Mutations in a helical minibinder against a Serratia AraC-type domain protein

The starting design is a 70-residue minibinder that lays two helices against its target, an AraC-type arabinose-binding/dimerisation domain-containing protein from Serratia. All structures and all changes in binding described here are computed predictions, not laboratory measurements.

Target sequence: MKLHSERLLHAKKHLTPWHQHQQGQVYLLSHGMMMLETAGQQWAMTAGNLGWLPPHCPHQALACGKVIGWILYLPEACCNTLAATPRLTAANALSSALVERIAQFSAPLDMAQQRLVEVLLDEMRSEEAEPLQLPLPQDARLLKIAYGLLNDPANDRQQGEWAAWAGLSPAPLADALCRKPV

Starting design: MTKEEKLELLDKIAEKIIEKYDKIIADIKKEIREKGSSPELEERLRSARKERAQLLIAVANRYKETLEEN

Here is the predicted structure of the unmutated complex.
């Protein structure tokens, strides 16, 4: 089995441009957020999620700030029983431990190592997919809800700055309220 | 706000969304484990996951727009 892995370590923003490859791809994040984009769909992937990209799936990935995690590249032959479309599922304690353990393997795998890969595939097939995350118009309401989540009295300045910035979405409102950029 | 300050603020917002909704989701999952699944609990779980996803995608899209500023 020609399995290999890659450590995700981004200290700051990072864009991986559109590409595709033969291998199926499993993402597991331990920290941060990554937006994964495929044809017609977007996912926000965080710690606690497993991301699945089938073989030959064109995709783009944006690390939104600091990101830590793993990528597994599964040979196409392993992927025949997995979903034919991109999926985002919940990672549980078992699937997270399996990804981290399998990421340390070197090909060729012995029989015990192959069994662990098969258990990960079973977990990926059995988990309920997160709701389909169709691209929605960016909504100032959703961003204002996010602003309310920063309700920390010690951060009054940040709340004011966010409120001003949120009033610029959707985009055409900026000219109506903006006196001067700071 | 500089571009970097906007990106840092978006990081903090994402962290708060994750913290809040992961706790909500974990509590619903705990109730399902202890009391068994029901249509009401499954709908609450689905709705919390959907709201979490929508908020995080909105933050990520604003992050992308901010990166594209000149």
């Amino acid at each position: 089995m020609k399995l290999h892995s890659e450590r995700l370590l981004h200290a700051k923003k990072h864009l991986t441009p559109w590409h595709q490859h033969q291998q199926g791809q499993v993402y597991l994040l331990s920290h941060g957020m990554m937006m994964l984009e495929t044809a017609g769909q977007q996912w926000a992937m965080t710690a606690g999620n497993l991301g699945w990209l089938p073989p030959h799936c064109p995709h783009q990935a944006l690390a939104c700030g600091k990101v830590i995690g793993w990528i597994l590249y599964l040979p196409e032959a392993c992927c025949n029983t997995l979903a034919a479309t991109p999926r985002l599922t919940a990672a549980n304690a078992l699937s997270s431990a399996l990804v981290e353990r399998i990421a340390q393997f070197s090909a060729p795998l012995d029989m015990a190592q192959q069994r662990l890969v098969e258990v990960l595939l079973d977990e990926m097939r059995s988990e309920e997919a997160e709701p389909l995350q169709l691209p929605l118009p960016q909504d100032a309401r959703l961003l204002k809800i996010a602003y309310g989540l920063l309700n920390d009295p010690a951060n009054d300045r940040q709340q004011g700055e966010w409120a001003a910035w949120a009033g610029l979405s959707p985009a055409p409102l900026a000219d109506a309220l903006c006196r001067k950029p700071v | 706000m500089t571009k970097e300050e906007k990106l840092e603020l978006l990081d903090k917002i994402a962290e708060k969304i994750i913290e809040k909704y992961d706790k909500i989701i974990a509590d619903i999952k705990k109730e399902i484990r202890e009391k068994g699944s029901s249509p009401e609990l499954e709908e609450r779980l689905r709705s919390a996951r959907k709201e979490r996803a929508q908020l995080l995608i909105a933050v990520a899209n604003r992050y992308k727009e901010t990166l594209e500023e000149n």

The binder spans two target surfaces. On the helical surface, binder I13, I17 and L55 cover a hydrophobic patch that includes target L142, A146, L149 and L150. On the strands and neighbouring loops, binder L56, I57, A60, Y63 and L67 rest against target M33, A44, M35, C64 and L62. Salt bridges join binder E4 to target K13 and binder K64 to target E37. Each design below is compared with the parent, meaning the best design up to that point.

Design 1. Q54R leaves predicted affinity about level. The glutamine in the second helix lies against target L136, whereas the arginine sits near the like charge of target R141. Binder A58 gains a contact with target L142, which may offset any repulsion. The parent is kept.

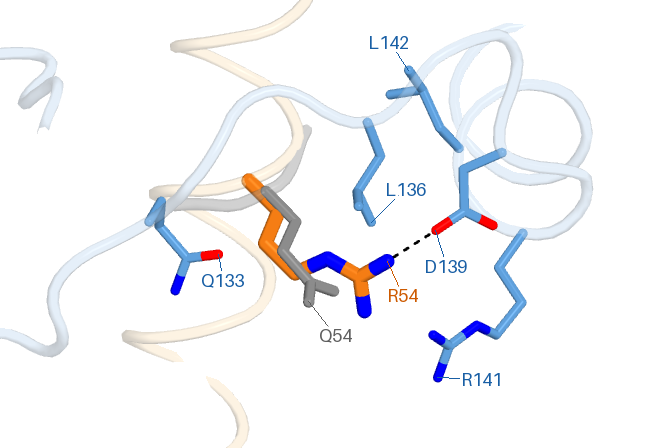
Q54R near target L136 and R141, with the old side chain in gray, the new one in orange and target residues in blue. Here and below, any dashes link polar atoms that lie close in one sampled model; the discussion ignores those that don't recur across predictions.

Design 2. With Y63F, predicted affinity barely moves. Phenylalanine keeps the packing against target K13 and C64 but lacks the hydroxyl that hydrogen-bonds to the backbone of target G65. Binder L56 picks up target A44. The hydrogen bond appears dispensable, though removing it brings no advantage and tyrosine stays.

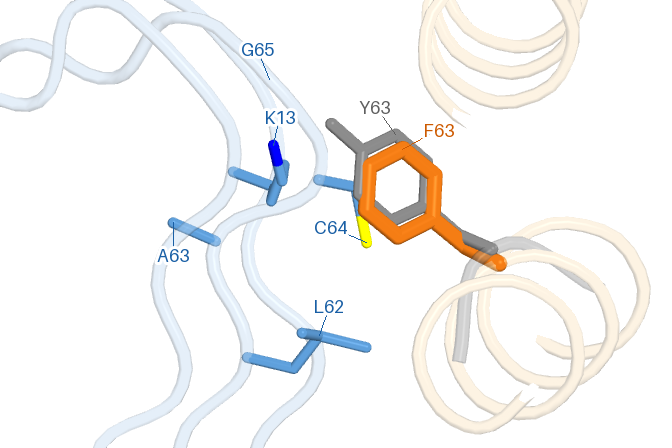
Y63F beside target K13, C64 and G65.

Design 3. Q54E makes no appreciable difference to predicted affinity. An acid might be expected to suit nearby target R141, but its placement is too uncertain to say what replaces the glutamine's contact with target L136. Neither charge has helped on its own here, and the parent is unchanged.

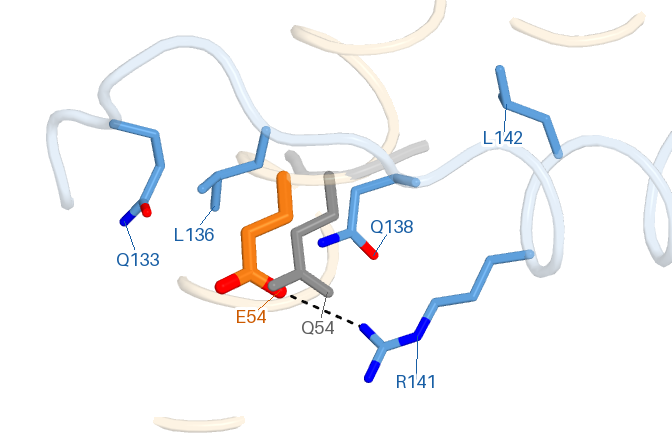
Q54E with target L136, R141 and L142.

Design 4. Predicted affinity falls with K64I. The lysine, late in the second helix, runs its aliphatic stem over target M35 and L62 and ends in a salt bridge with target E37. The mutant has no reliable pose, but a short, uncharged isoleucine cannot make that ion pair, which probably contributes. Lysine is retained.

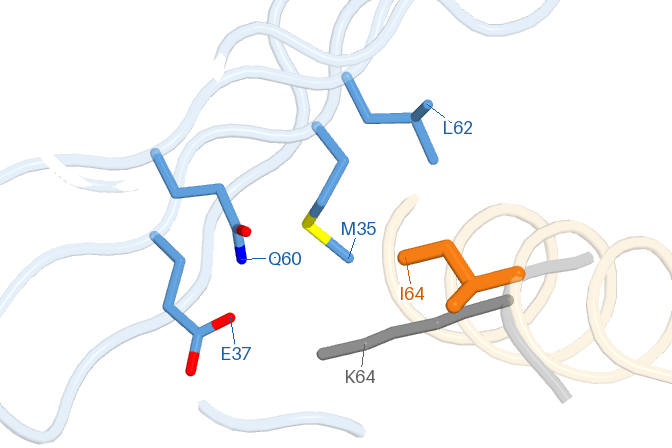
K64I among target M35, E37 and L62.

Design 5. L7A holds predicted affinity roughly steady. The leucine in the first helix leans on target K13, while alanine makes no persistent contact. Also lost are the binder E4 salt bridge and the contacts of binder M1 with target E161 and binder I17 with target L149. The contacts do not explain why this costs so little. The mutation is not adopted.

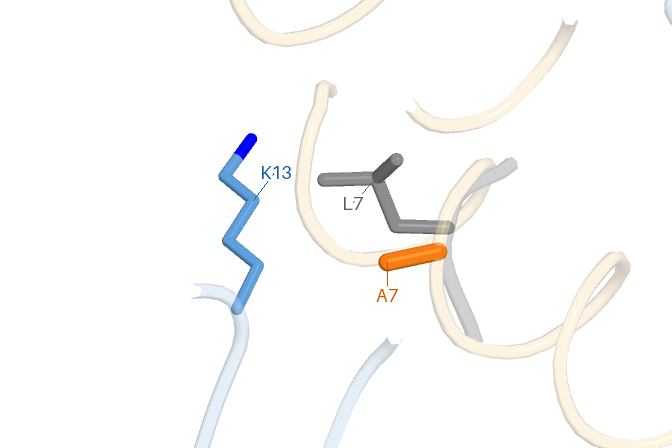
L7A opposite target K13.

Design 6. For L10K/I13L, predicted affinity is essentially unchanged. Binder position 10 keeps target W165 but gives up W162. Position 13 keeps target A146 and trades L150 and W162 for W165, which binder K6 leaves. This part of the first helix seems able to rearrange its packing around the tryptophans. The parent stands.

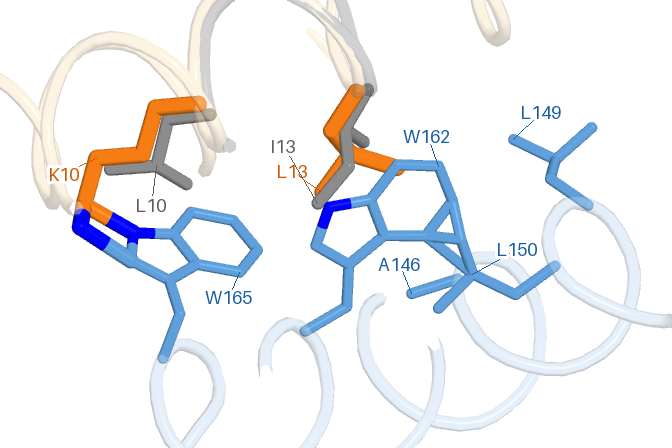
L10K/I13L with target A146, L150, W162 and W165.

Design 7. R62F produces no clear shift in predicted affinity. Like the arginine, the phenylalanine rests on target W165, and it also reaches target L143. An aromatic ring is chemically reasonable there, but the added contact yields no evident benefit and the mutation is set aside.

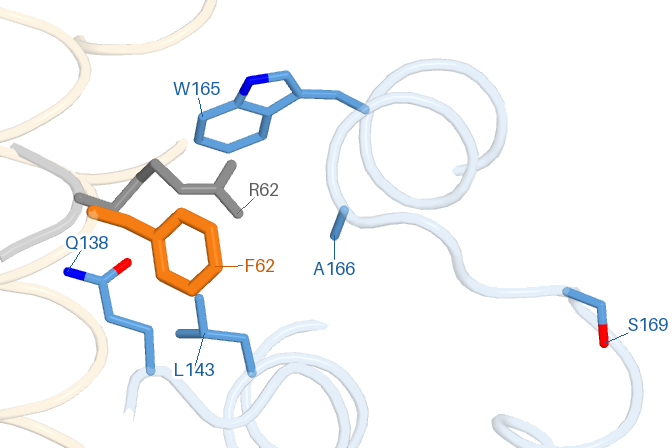
R62F near target L143 and W165.

Design 8. Under K20L/A60F, predicted affinity falls. In the parent, binder K20 lies along target L149 and binder A60 faces target M35. Neither replacement can be placed with confidence. A rigid ring may fit poorly against the strands, or losing the lysine may be costly, and the pair cannot separate these possibilities. Both mutations are dropped.

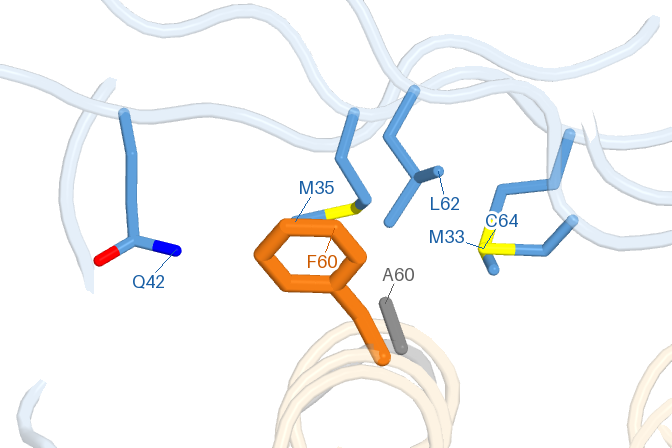
A60F beside target M33, M35 and C64.

Design 9. V59K is followed by a fall in predicted affinity. The valine in the second helix only grazes target M33, and the lysine's pose is unresolved. One plausible reading is that a long, charged side chain is hard to accommodate in these largely nonpolar surroundings. Valine stays.

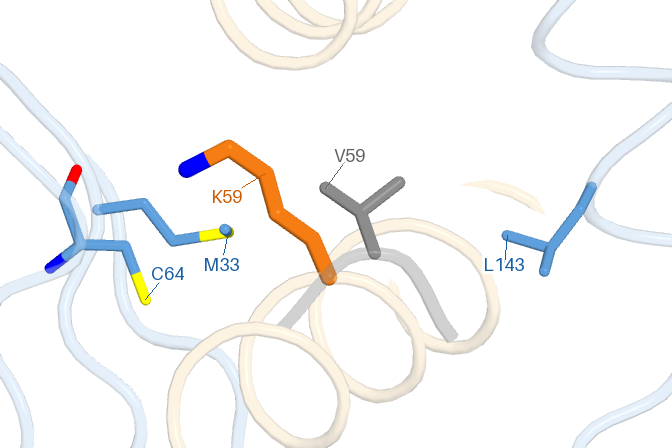
V59K laid onto the earlier design's pose, with target M33, C64 and L143.

Design 10. Predicted affinity rises with L67M. Near the end of the second helix, methionine meets the same target residues as leucine, K13 and L62, while binder Q54 loses target L136. The unbranched, flexible side chain may settle better on this surface, although the contacts alone do not account for the gain. This design becomes the parent.

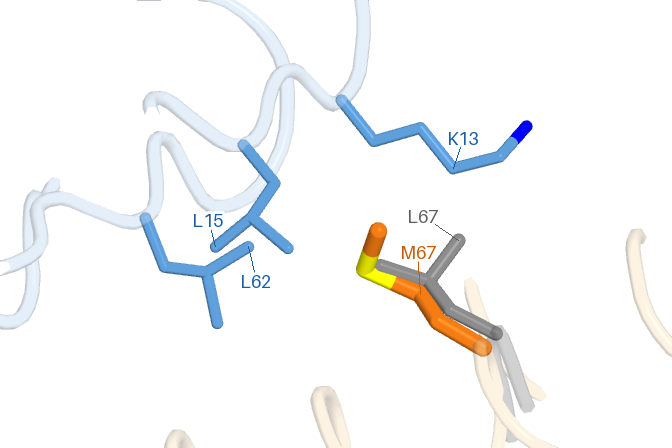
L67M against target K13, L15 and L62.

Design 11. With A14G/E51M/Q54R, predicted affinity rises. Glycine gives up the alanine's contact with target M33. M51 brushes target L142, where the glutamate had no stable partner, and R54 only skims target Q133 and L142, where the glutamine sat against Q133. Elsewhere, binder M1 reaches target W162 and binder R62 hydrogen-bonds to the backbone of target W165. Q54R alone was neutral in an earlier parent, but no single mutation can be credited here. All three are carried forward.

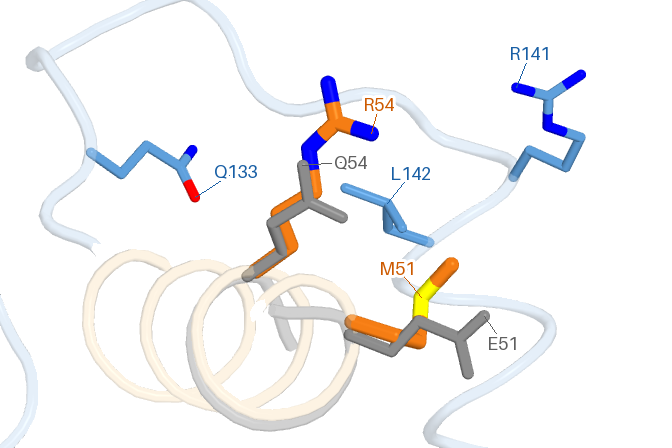
E51M and Q54R near target Q133, R141 and L142.

Design 12. I17K brings a steep fall in predicted affinity. The isoleucine in the first helix covers target L149 in the hydrophobic helical patch. No dependable pose emerges for the mutant, but the likely cost is replacing a nonpolar contact with a charge that would be partly buried. The parent is kept.

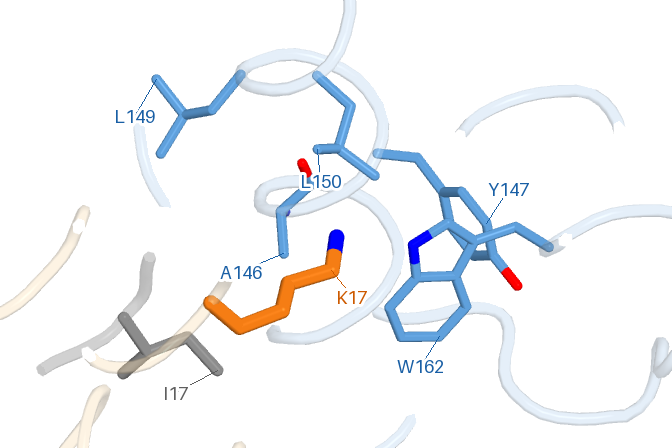
I17K by target A146, L149 and L150.

Design 13. Predicted affinity falls for L9F/R49Y. F9 keeps target W162 but loses the leucine's contact with L150. Y49 barely reaches target E130, whereas the arginine lay against P131. New contacts form from binder K16 to target L150, binder I17 to target A146 and binder R62 to the backbone of target A166, yet they do not compensate. Either ring could be responsible, and neither is retained.

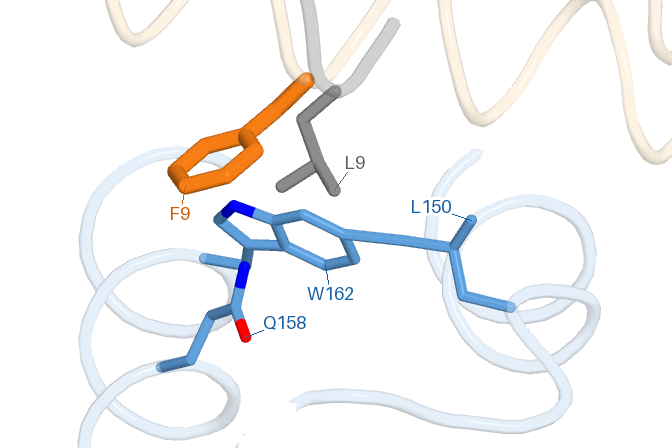
L9F with target L150, Q158 and W162.

Design 14. A60M gives a rise in predicted affinity. Alanine touches only target M35, while methionine spreads across target M33, M34, M35, A44 and C64, apparently filling space left open. Binder A58 gains target L143, although binder L56 leaves target M33 and binder R62 loses its hydrogen bond to target W165. Flexibility may distinguish methionine from the phenylalanine of design 8, but that design also carried K20L. A60M enters the parent.

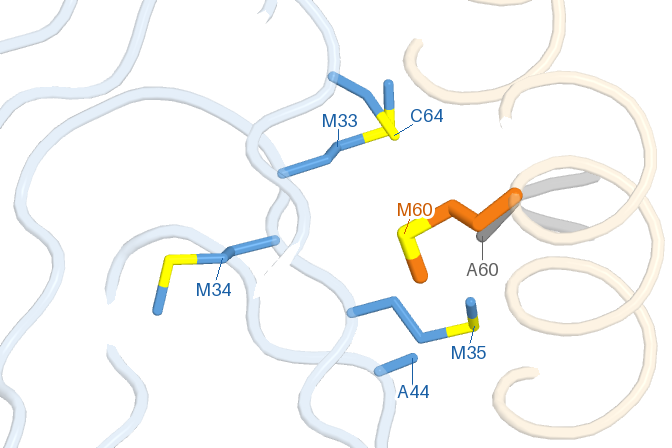
A60M among target M33, M34, M35, A44 and C64.

Design 15. L7E/L9E leaves predicted affinity much as it was. E7 still lies against target K13 and forms a salt bridge with it as binder E4 loses its own, in effect swapping one ion pair for another. E9 contacts target Y147 in place of the leucine's L150, W162 and W165. Binder K6 and L10 also leave target W165, while binder L55 gains target A146. The tryptophan contacts again seem expendable. The parent remains.

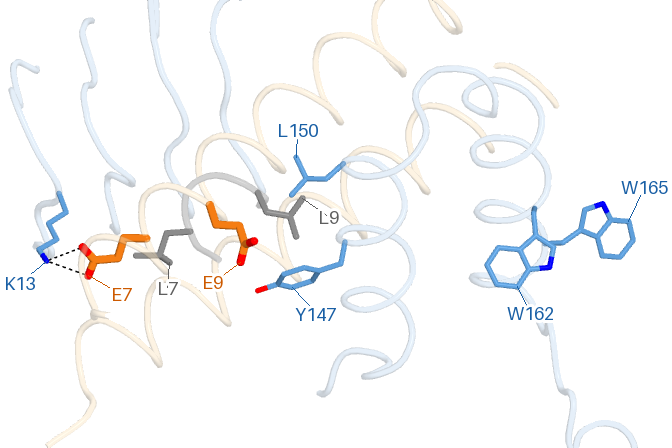
L7E/L9E with target K13, Y147, L150 and the tryptophans W162 and W165.

Design 16. With E4L/I57L/A58L, predicted affinity falls. L4 cannot keep the salt bridge to target K13. L57 holds target M35, Q42, W43 and A44 but loses Q133, and L58 keeps target L142 but loses L143. Binder I13 shifts from target Y147 to W162. Since design 5 tolerated loss of the salt bridge, altered packing in the second helix is a reasonable but unproven cause. None of the three is kept.

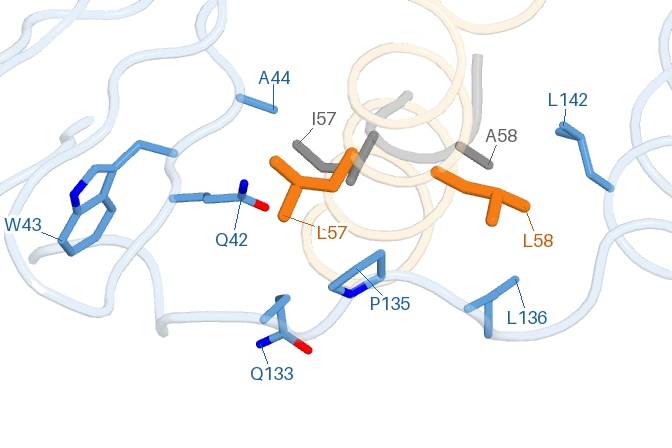
I57L/A58L near target W43, A44, Q133 and L142.

Design 17. Predicted affinity falls sharply with Y63M. Methionine retains target C64 but loses both the packing on target K13 and the hydrogen bond to target G65. The binder E4 salt bridge and the contact of binder K64 with target L62 also disappear. Because phenylalanine was tolerated in design 2, the aromatic ring appears to matter more than the hydroxyl. Tyrosine stays.

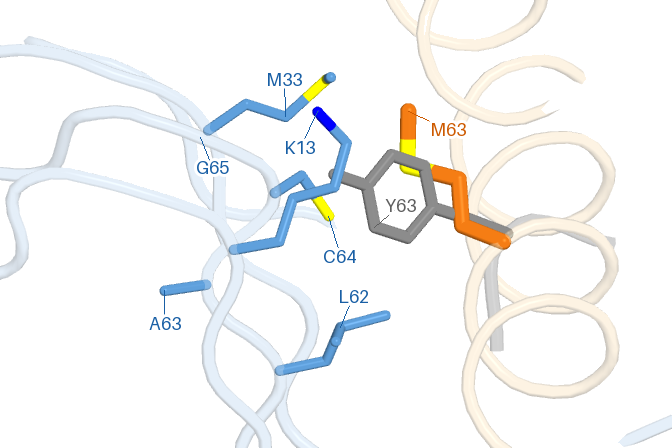
Y63M beside target K13, C64 and G65.

Design 18. For D11E/R49A, predicted affinity rises. The aspartate in the first helix only grazes target M33, C64 and G65, while the longer glutamate settles against C64 and G65. A49 gives up the arginine's contact with target P131 and just brushes E130, and binder A58 loses target L143. Better reach at position 11 is a plausible explanation, but neither mutation is tested alone. Both are carried forward.

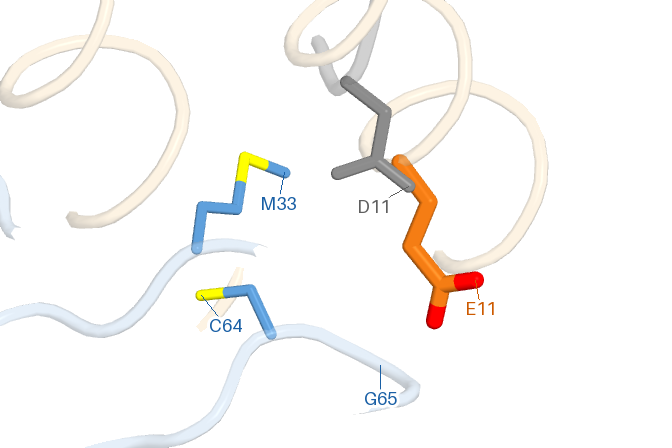
D11E near target M33, C64 and G65.

Design 18 is the best overall, carrying D11E/A14G/R49A/E51M/Q54R/A60M/L67M. Its predicted affinity is far above that of the starting design, and its interface is modelled with confidence.

Final design: MTKEEKLELLEKIGEKIIEKYDKIIADIKKEIREKGSSPELEERLRSAAKMRARLLIAVMNRYKETMEEN

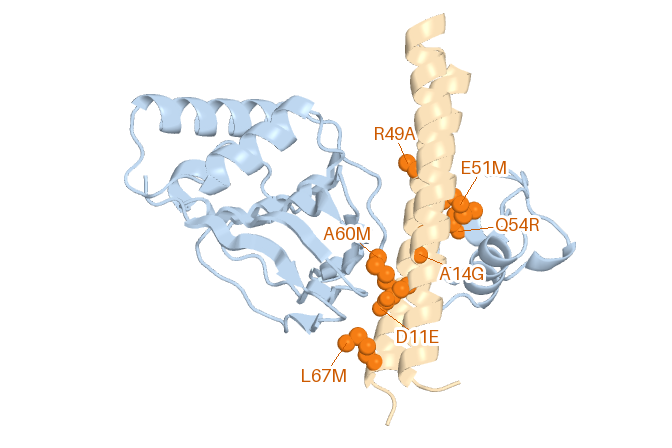
The final complex, with the target in pale blue, the binder in pale orange and side chains that differ from the start as orange spheres.

The predictions favor a binder that covers both target surfaces with well-fitted nonpolar side chains. On the strands and loops, this means a flexible methionine at binder position 60 over target M33, M35 and A44, another at 67 against target K13 and L62, and an aromatic ring at 63 against target K13 and C64. Lysine at binder 64 supplies a useful positive charge opposite target E37. On the helical patch, binder 17 is best kept hydrophobic against target L149, with binder I13 and L55 covering the neighbouring surface. Glutamate at binder 11 and the other retained mutations are supported only in combination.

The predictions disfavor lysine at binder 17 or 59, loss of the ring at 63, and isoleucine at 64. Aromatic replacements at binder 9, 49 and 60 and leucines at 57 and 58 are less certain liabilities, since each comes with other mutations. Binder 7, 10, 54 and 62 appear comparatively tolerant, and a newly added contact is no guarantee that predicted affinity will rise.